# Editing a minibinder against nucleoside 2-deoxyribosyltransferase

The target is nucleoside 2-deoxyribosyltransferase from Limosilactobacillus, an enzyme that transfers deoxyribose between nucleobases. The binding site consists mostly of strands and loops, mixing nonpolar side chains, acidic groups and exposed backbone.

Target sequence: METTVTFAGKQYVDVTANETIAPVRAYIQCSWFSPEEIKFMEEWLTALGKNPTVSLKYSHQFNDINVNEHPEVMDDLTWQQNTYQMDMHAMYGNDMGIGFFMPSKPDVGQAYEQGVLYALHKPNVVVVPDDEMTIPLNLMVGCGNTQIIKMSEVAEFDFHDVVFKPYQGKVF

The starting binder has 67 residues and three helices: SEARTRAIYQQVLDELAPVAEANGGGLSALEVQAVKDRVFGEHYATIRERKAVTRNVDRLLRLAAAQ

Co-folded model of the target and the binder:
Amino acid sequence: METTVTFAGKQYVDVTANETIAPVRAYIQCSWFSPEEIKFMEEWLTALGKNPTVSLKYSHQFNDINVNEHPEVMDDLTWQQNTYQMDMHAMYGNDMGIGFFMPSKPDVGQAYEQGVLYALHKPNVVVVPDDEMTIPLNLMVGCGNTQIIKMSEVAEFDFHDVVFKPYQGKVF
Amino acid sequence: SEARTRAIYQQVLDELAPVAEANGGGLSALEVQAVKDRVFGEHYATIRERKAVTRNVDRLLRLAAAQ
């Protein structure tokens, strides 16, 4: 028997069983201001490189100007405002967010981006280093995501199927 | 699951129908996107579910417009 859906009083044949498996476009939230954060970044770049379910094609980590090589841009108001708008546009244009968050070094920029993605009705996965999973999270970071996973889980995670799993750790 | 995807799809259609009637039968891309975003957020729809629903909504609206 054919199943149907209804639209505006008319019935149509339901064809929802067919699915396309393109990689998920992800907006990456990260920081790289300390040696610990840079080491974490090396690990997640490697893990994401192994994960076929996600595409970073539209992530803006590849800004035209490398801040480490050109720190003077941090004093340039035009650069600052353009970069903010590029980040906002990228959040609007990606399917979801993935935030690589170190509870031991909480980044306010990532927390801000998590809030934007939540308001956009987009899934957001927070990835935490395995040995930091027990460090308390600020309530907004802990409750404002779709799911928290360990760094060691990233390479095999299917980003098409991020289900809601409420944070159950300690908050502050 | 296919059952959960179908439920989300039907809810999107149920919410689009009165918008279409208010417009005299038409829907803008912005109106369709706003309904989808809200329904997807309400269900915590997965990316797989959102893509399946979007594909089916787009196909259905093309069929309805061809009438």

All structures and binding changes here come from computation, and none is measured at the bench. Each variant is built from the reference, meaning the best design so far, and compared with it. Residues belong to the binder unless marked as the target's.

Variant 1. What do R6->Q, A17->F and R50->H do to the starting design? Prediction: they are expected to hurt binding. Position 6 in helix 1 trades a salt bridge with target D14 for contacts with target T3 and T4. In helix 3, H50 loses arginine's hold on target H121 and P123, while the larger F17 finds no new partners.

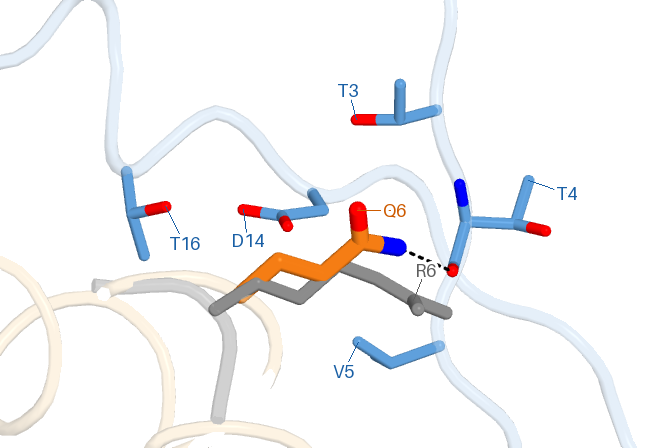
R6->Q near target T3, T4 and D14, with the old side chain gray, the new one orange and target residues blue. Here and below, any dashes link polar atoms that lie close in one sampled model; the text follows the consensus of the predictions, so the two can differ.

Variant 2. How does the binder fare with A45->Y, R55->Q and R59->L? Prediction: it scores far below the reference. The two helix 3 arginines originally rest against target E19 and V15, and loop residue A45 grazes target P123. The variant cannot be placed reliably, so its new contacts are unknown.

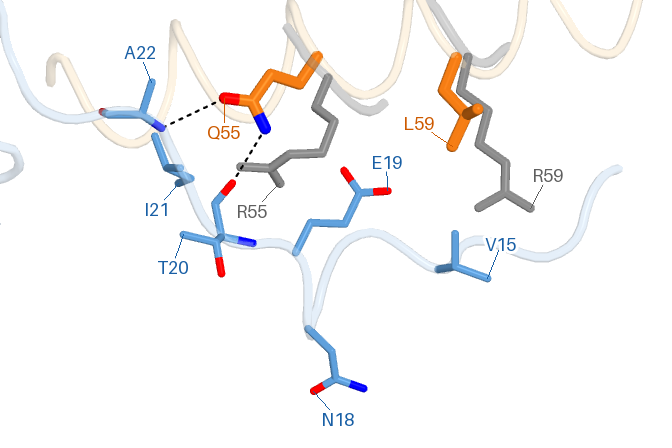
R55->Q and R59->L near target V15 and E19.

Variant 3. What follows from E2->Q, Q10->M and R48->I? Prediction: binding is expected to weaken sharply, with no dependable bound structure. In the reference, R48 forms salt bridges with target D158 and D161, and Q10 hydrogen-bonds to the backbone of target T6. Nonpolar side chains can do neither, which may explain the drop.

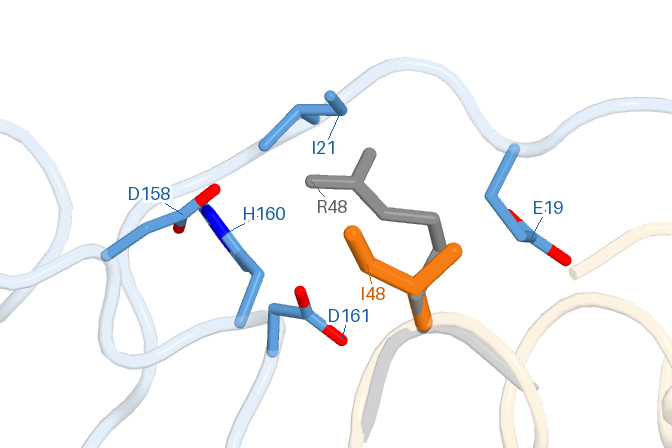
R48->I beside target D158, H160 and D161.

Variant 4. Do A20->V, K51->R and N56->T change the picture? Prediction: the set is expected to enhance affinity. In helix 3, R51 keeps lysine's hydrogen bond to the backbone of target A22, adds one to target P23 and forms a salt bridge with target D95. V20 still only brushes target F7, and T56 gives up contact with target V15 and T16. Arginine's extra hydrogen-bond donors plausibly help, though no edit is tested alone. All three enter the reference.

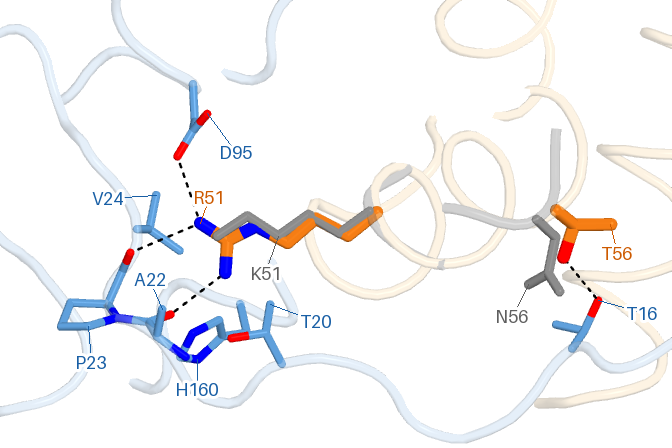
K51->R and N56->T with target T16, A22, P23 and D95.

Variant 5. What about Q10->E, R51->A and A52->L? Prediction: they are expected to impair binding severely. Alanine cannot reproduce R51's links to target A22, P23 and D95, and leucine adds bulk where A52 skims target A17. Either could matter, but the modelled complex is too uncertain to say.

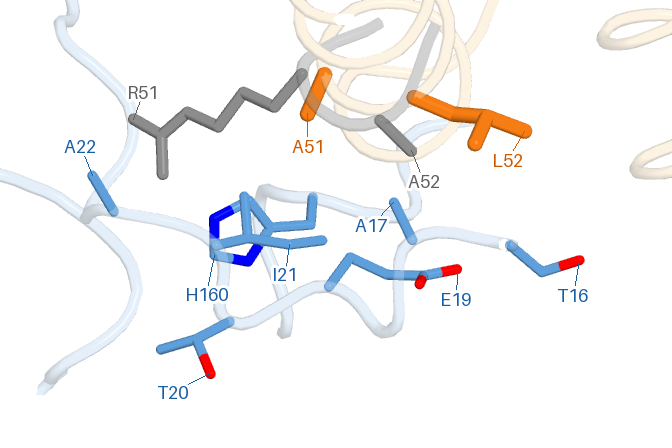
R51->A and A52->L near target A17, E19 and A22.

Variant 6. Where do Y9->R, L60->I and L63->K leave the design? Prediction: it scores above the reference. In helix 3, I60 adds target F7 to leucine's contacts with target V5 and Y12. K63 still lies against target Y12 and now hydrogen-bonds to the backbone of target V13. R9 loses tyrosine's bond to target D14, but T56 gains one. A better fit along helix 3 may outweigh the loss, and all three edits are carried forward.

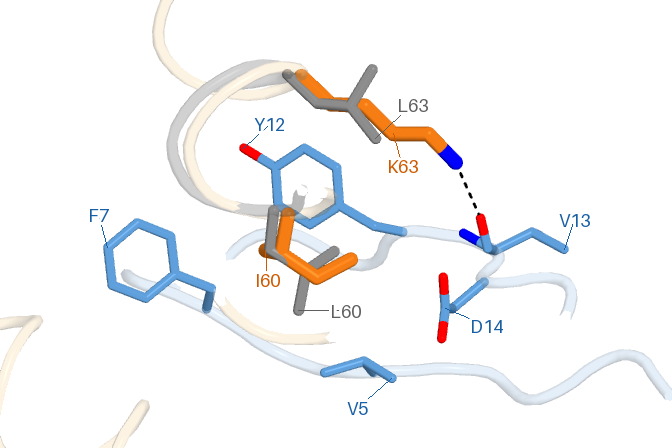
L60->I and L63->K against target V5, F7, Y12 and V13.

Variant 7. What happens with Y44->R, R48->G and T56->M? Prediction: affinity is expected to fall steeply, and no reliable binding arrangement emerges. Glycine removes the side chain that pairs with target D158 and D161 and may loosen helix 3. The other edits replace the ring against target F164 and the threonine bonded to target D14.

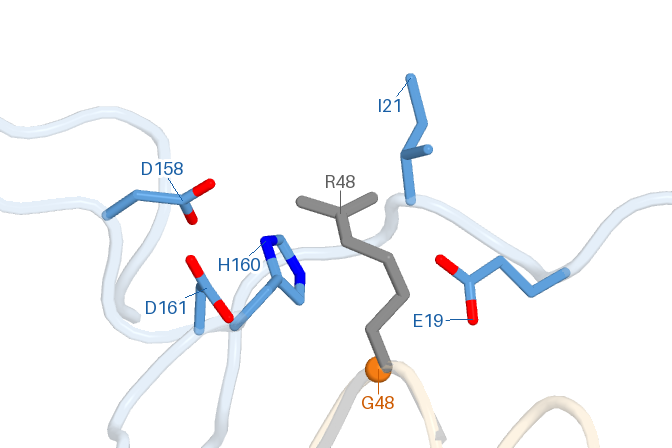
R48->G near target I21, D158 and D161.

Variant 8. How do E2->S, R9->K and R50->K compare? Prediction: the variant scores far below the reference. K50 keeps the hydrogen bond to the backbone of target H121 but loses arginine's packing against target P123. K9 gains a bond to target V13 as K63 loses its own, and D37 leaves target H121. Preserving charge at positions 9 and 50 does not preserve their contacts.

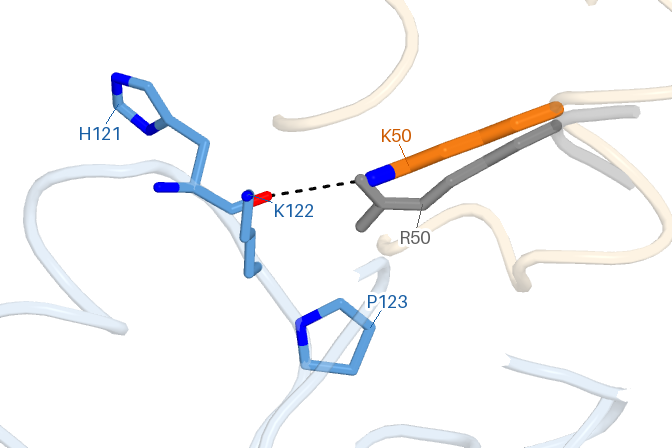
R50->K beside target H121, K122 and P123.

Variant 9. What is the effect of R38->I, I47->V and R59->T? Prediction: they are expected to reduce affinity greatly. At the start of helix 3, the smaller V47 exchanges target P123 for target M96. T59 loses the salt bridge to target D14, although R9 picks one up, and position 38 in helix 2 loses a faint touch on target H121. These modest shifts do not fully explain the drop.

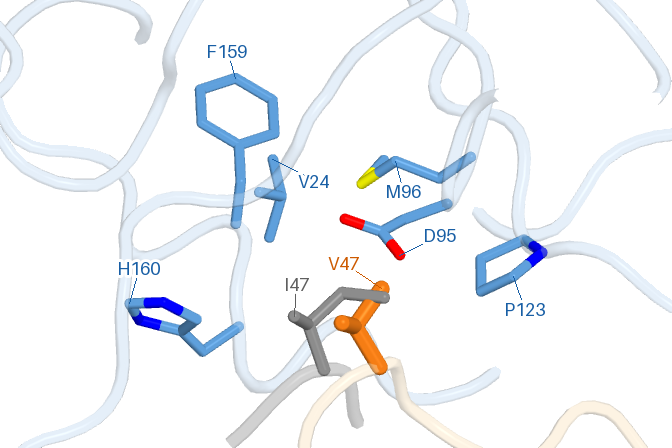
I47->V among target V24, D95, M96 and P123.

Variant 10. Do E2->M, Y44->L and Q67->D make a difference? Prediction: they are expected to weaken binding. L44 meets target F164 as tyrosine does, and position 2 stays off the interface. D67 loses glutamine's hydrogen bond to target K10, so an opposite charge does not guarantee a salt bridge. Hydrogen bonds from Q10 and T56 also disappear.

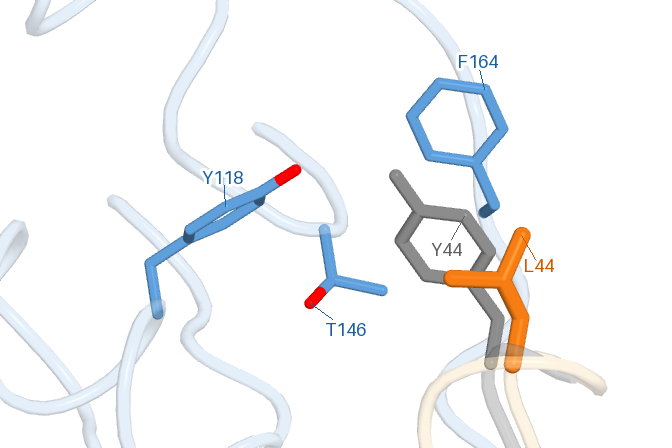
Y44->L near target Y118, T146 and F164.

Variant 11. How does the design respond to E2->D, I47->S and L61->V? Prediction: it scores far lower. S47 keeps the backbone hydrogen bond with target H160 but no longer packs against target D95 or P123. V61 still reaches target F7 and position 2 remains free, making the small, polar serine the likeliest cause.

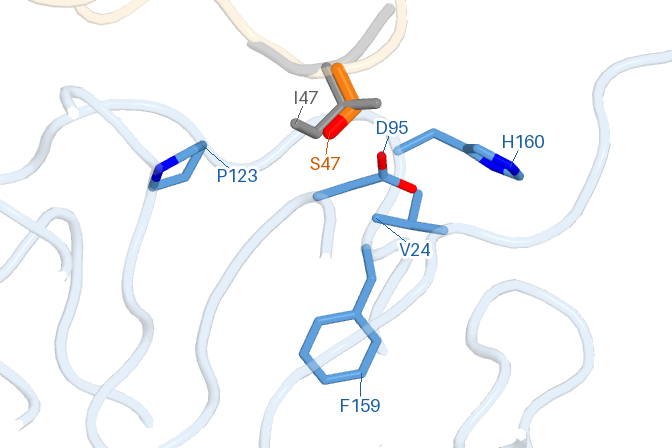
I47->S among target V24, D95, P123 and H160.

Variant 12. What comes of L13->Q, R38->K and I60->M? Prediction: they are expected to hurt binding badly, leaving the binder's placement unresolved. In the reference, L13 and I60 both lean on target F7, while R38 hardly meets the target. A polar glutamine and a flexible methionine may suit that aromatic patch poorly.

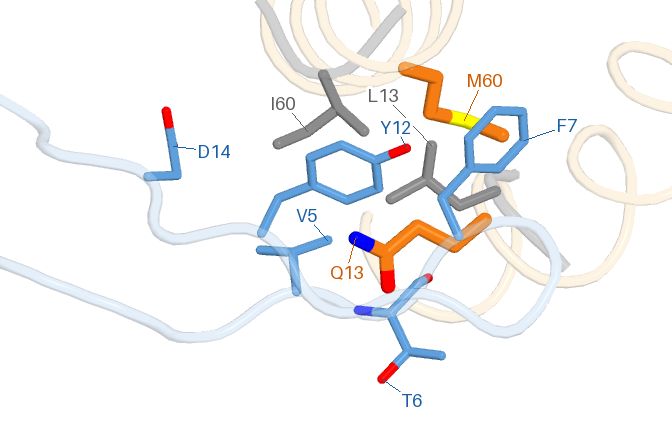
I60->M and L13->Q laid onto the reference's pose, near target V5, F7 and Y12.

Variant 13. And Y44->R with I47->S and A64->V? Prediction: this combination is expected to impair binding heavily. It alters three packing points: Y44 on target F164, I47 around target V24 and P123, and A64 on target F7 and Y12. Without a trustworthy structure, the replacements' contacts cannot be read.

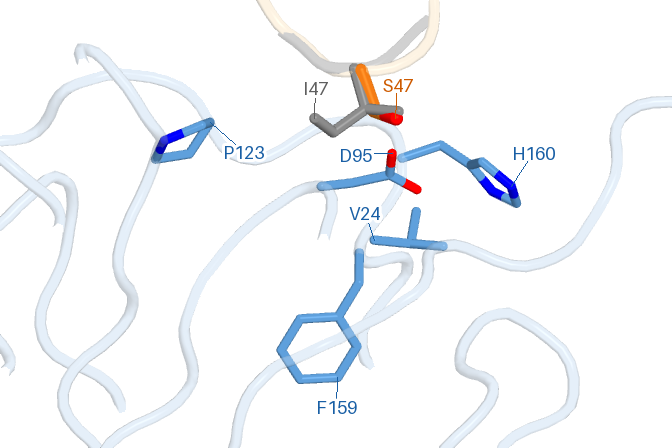
I47->S laid onto the reference's pose, near target V24, P123 and H160.

Variant 14. What do A17->Y, I47->M and Q67->R bring? Prediction: the variant lands far below the reference. Y17 still touches target A8, and M47 retains all of isoleucine's partners. Only position 67's hydrogen bond to target K10 is lost, so the contacts leave the size of the decline unexplained.

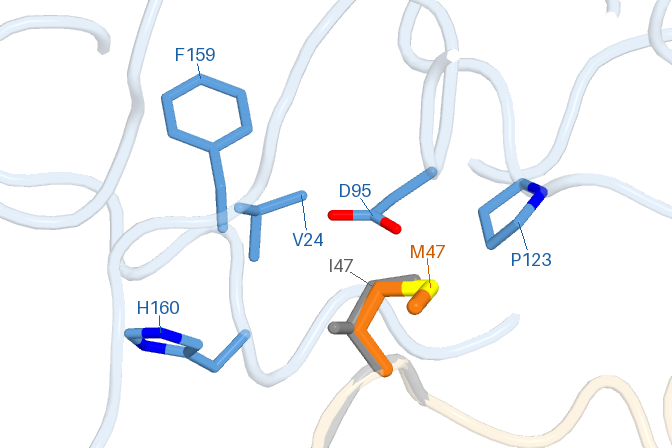
I47->M among target V24, D95, P123 and H160.

Variant 15. How do L13->F, T46->I and R51->M play out? Prediction: binding is expected to be much weaker, and the complex is poorly defined. Methionine lacks the charge and donors that R51 offers target A22, P23 and D95. Changing L13 on target F7 and T46 on target D161 could also contribute.

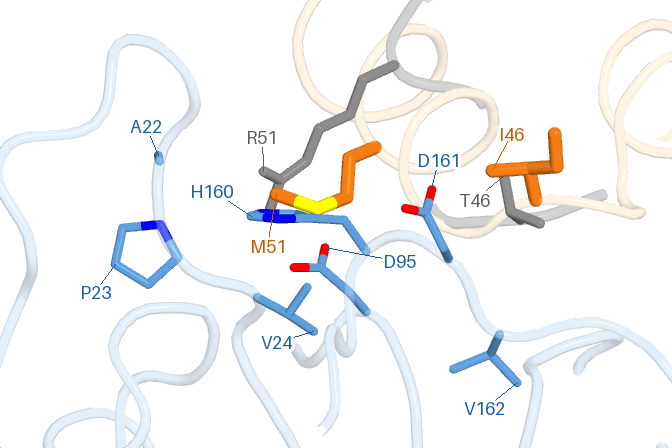
R51->M and T46->I near target A22, P23, D95 and D161.

Variant 16. What if the edits are D14->I, I47->V and L61->D? Prediction: they are expected to reduce affinity markedly. V47 again loses target P123, and I14 drops a glancing contact with target T6. D61 gives up leucine's packing on target F7, probably because a charged carboxylate is a poor partner for a nonpolar ring.

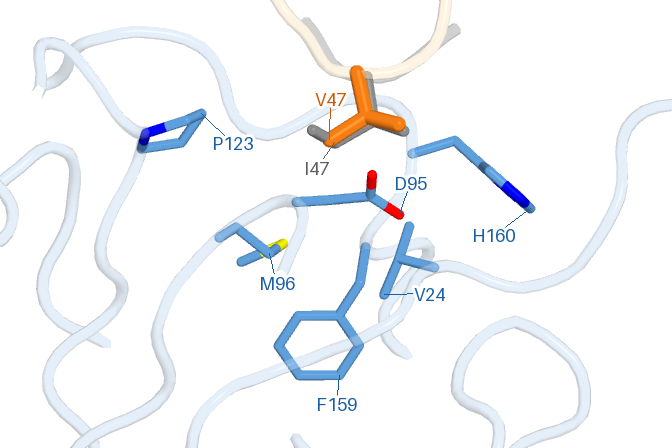
I47->V near target V24, M96, P123 and H160.

Variant 17. Where do A17->L, R59->D and A64->N rank? Prediction: they score below the reference. L17 gains contact with target F7, and N64 hydrogen-bonds to target Y12, where alanine only packs. However, D59 loses the salt bridge to target D14, which passes to R9, and Q10 and K63 lose their bonds to the target backbone. These losses may outweigh the gains.

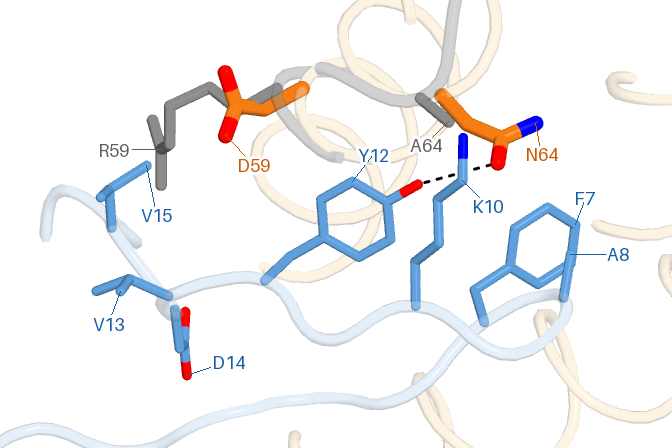
A64->N and R59->D near target F7, Y12, D14 and V15.

Variant 18. What results from L13->Q, A17->G and K63->P? Prediction: they are expected to weaken binding substantially. All three positions disengage, 13 from target F7, 17 from target A8, and 63 from target Y12 and V13. Glycine and proline may also destabilize their helices.

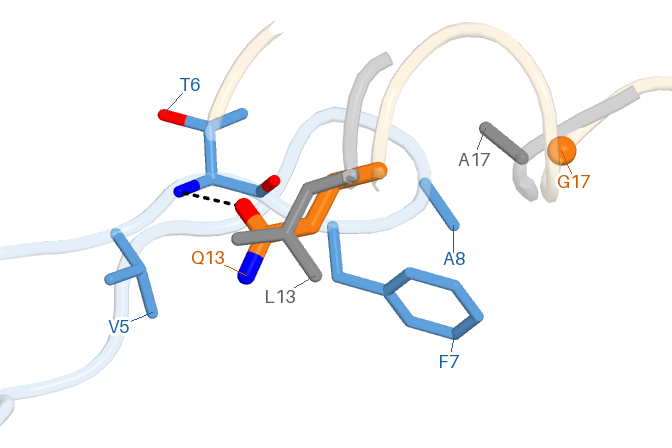
L13->Q and A17->G beside target F7 and A8.

Variant 19. How do V20->Y, R55->H and R59->W fare? Prediction: they are expected to impair binding. Y20 reaches target A8 as well as target F7. H55 and W59 settle against target A17 and T3, giving up salt bridges with target E19 and D14. The added packing apparently does not repay the lost polar contacts.

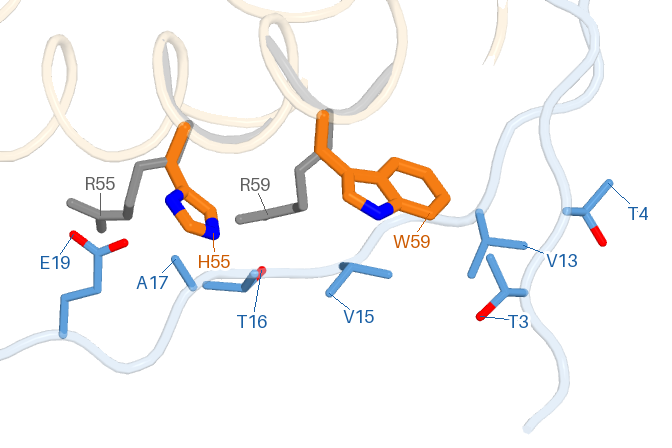
R59->W and R55->H near target T3, A17 and E19.

The best design is variant 6, which carries Y9->R, A20->V, K51->R, N56->T, L60->I and L63->K. It is predicted to bind far better than the start, with a confidently modelled interface.

Final sequence: SEARTRAIRQQVLDELAPVVEANGGGLSALEVQAVKDRVFGEHYATIRERRAVTRTVDRILRKAAAQ

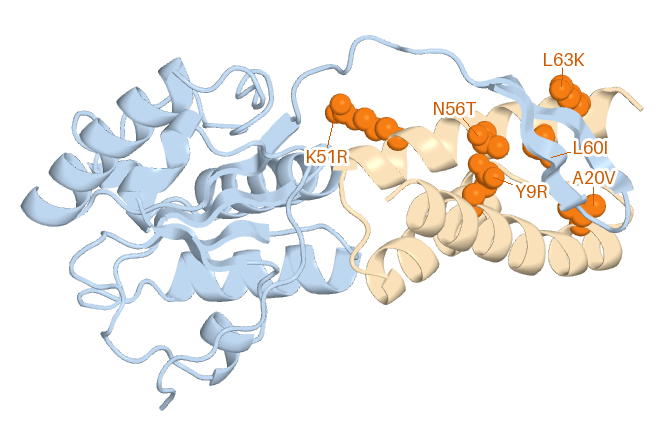
The final complex, with the target pale blue, the binder pale orange and side chains that differ from the start as orange spheres.

What does this target want from a binder? Because the edits come in threes, preferences at single positions are inferences. The predictions favor an anchor at the start of helix 3, where I47 and R48 both bond backbone to backbone with target H160. Isoleucine appears to suit the surface around target V24 and P123, as every variant with valine, serine or methionine at 47 scores far lower.

They also favor arginines along that helix: R48 for target D158 and D161, R51 for target D95 and nearby backbone, R55 for target E19, R59 for target D14, and R50 for target H121 and P123. Around target F7 and Y12, the preference is for nonpolar side chains, supplied by L13, L16, V20, I60, L61 and A64. Hydrogen bonds from Q10, T56, K63 and Q67 border that patch.

The changes to avoid, on these predictions, are replacing I47, removing the helix 3 arginines, putting polar residues at 13 or 61, and introducing glycine or proline into the contacting helices.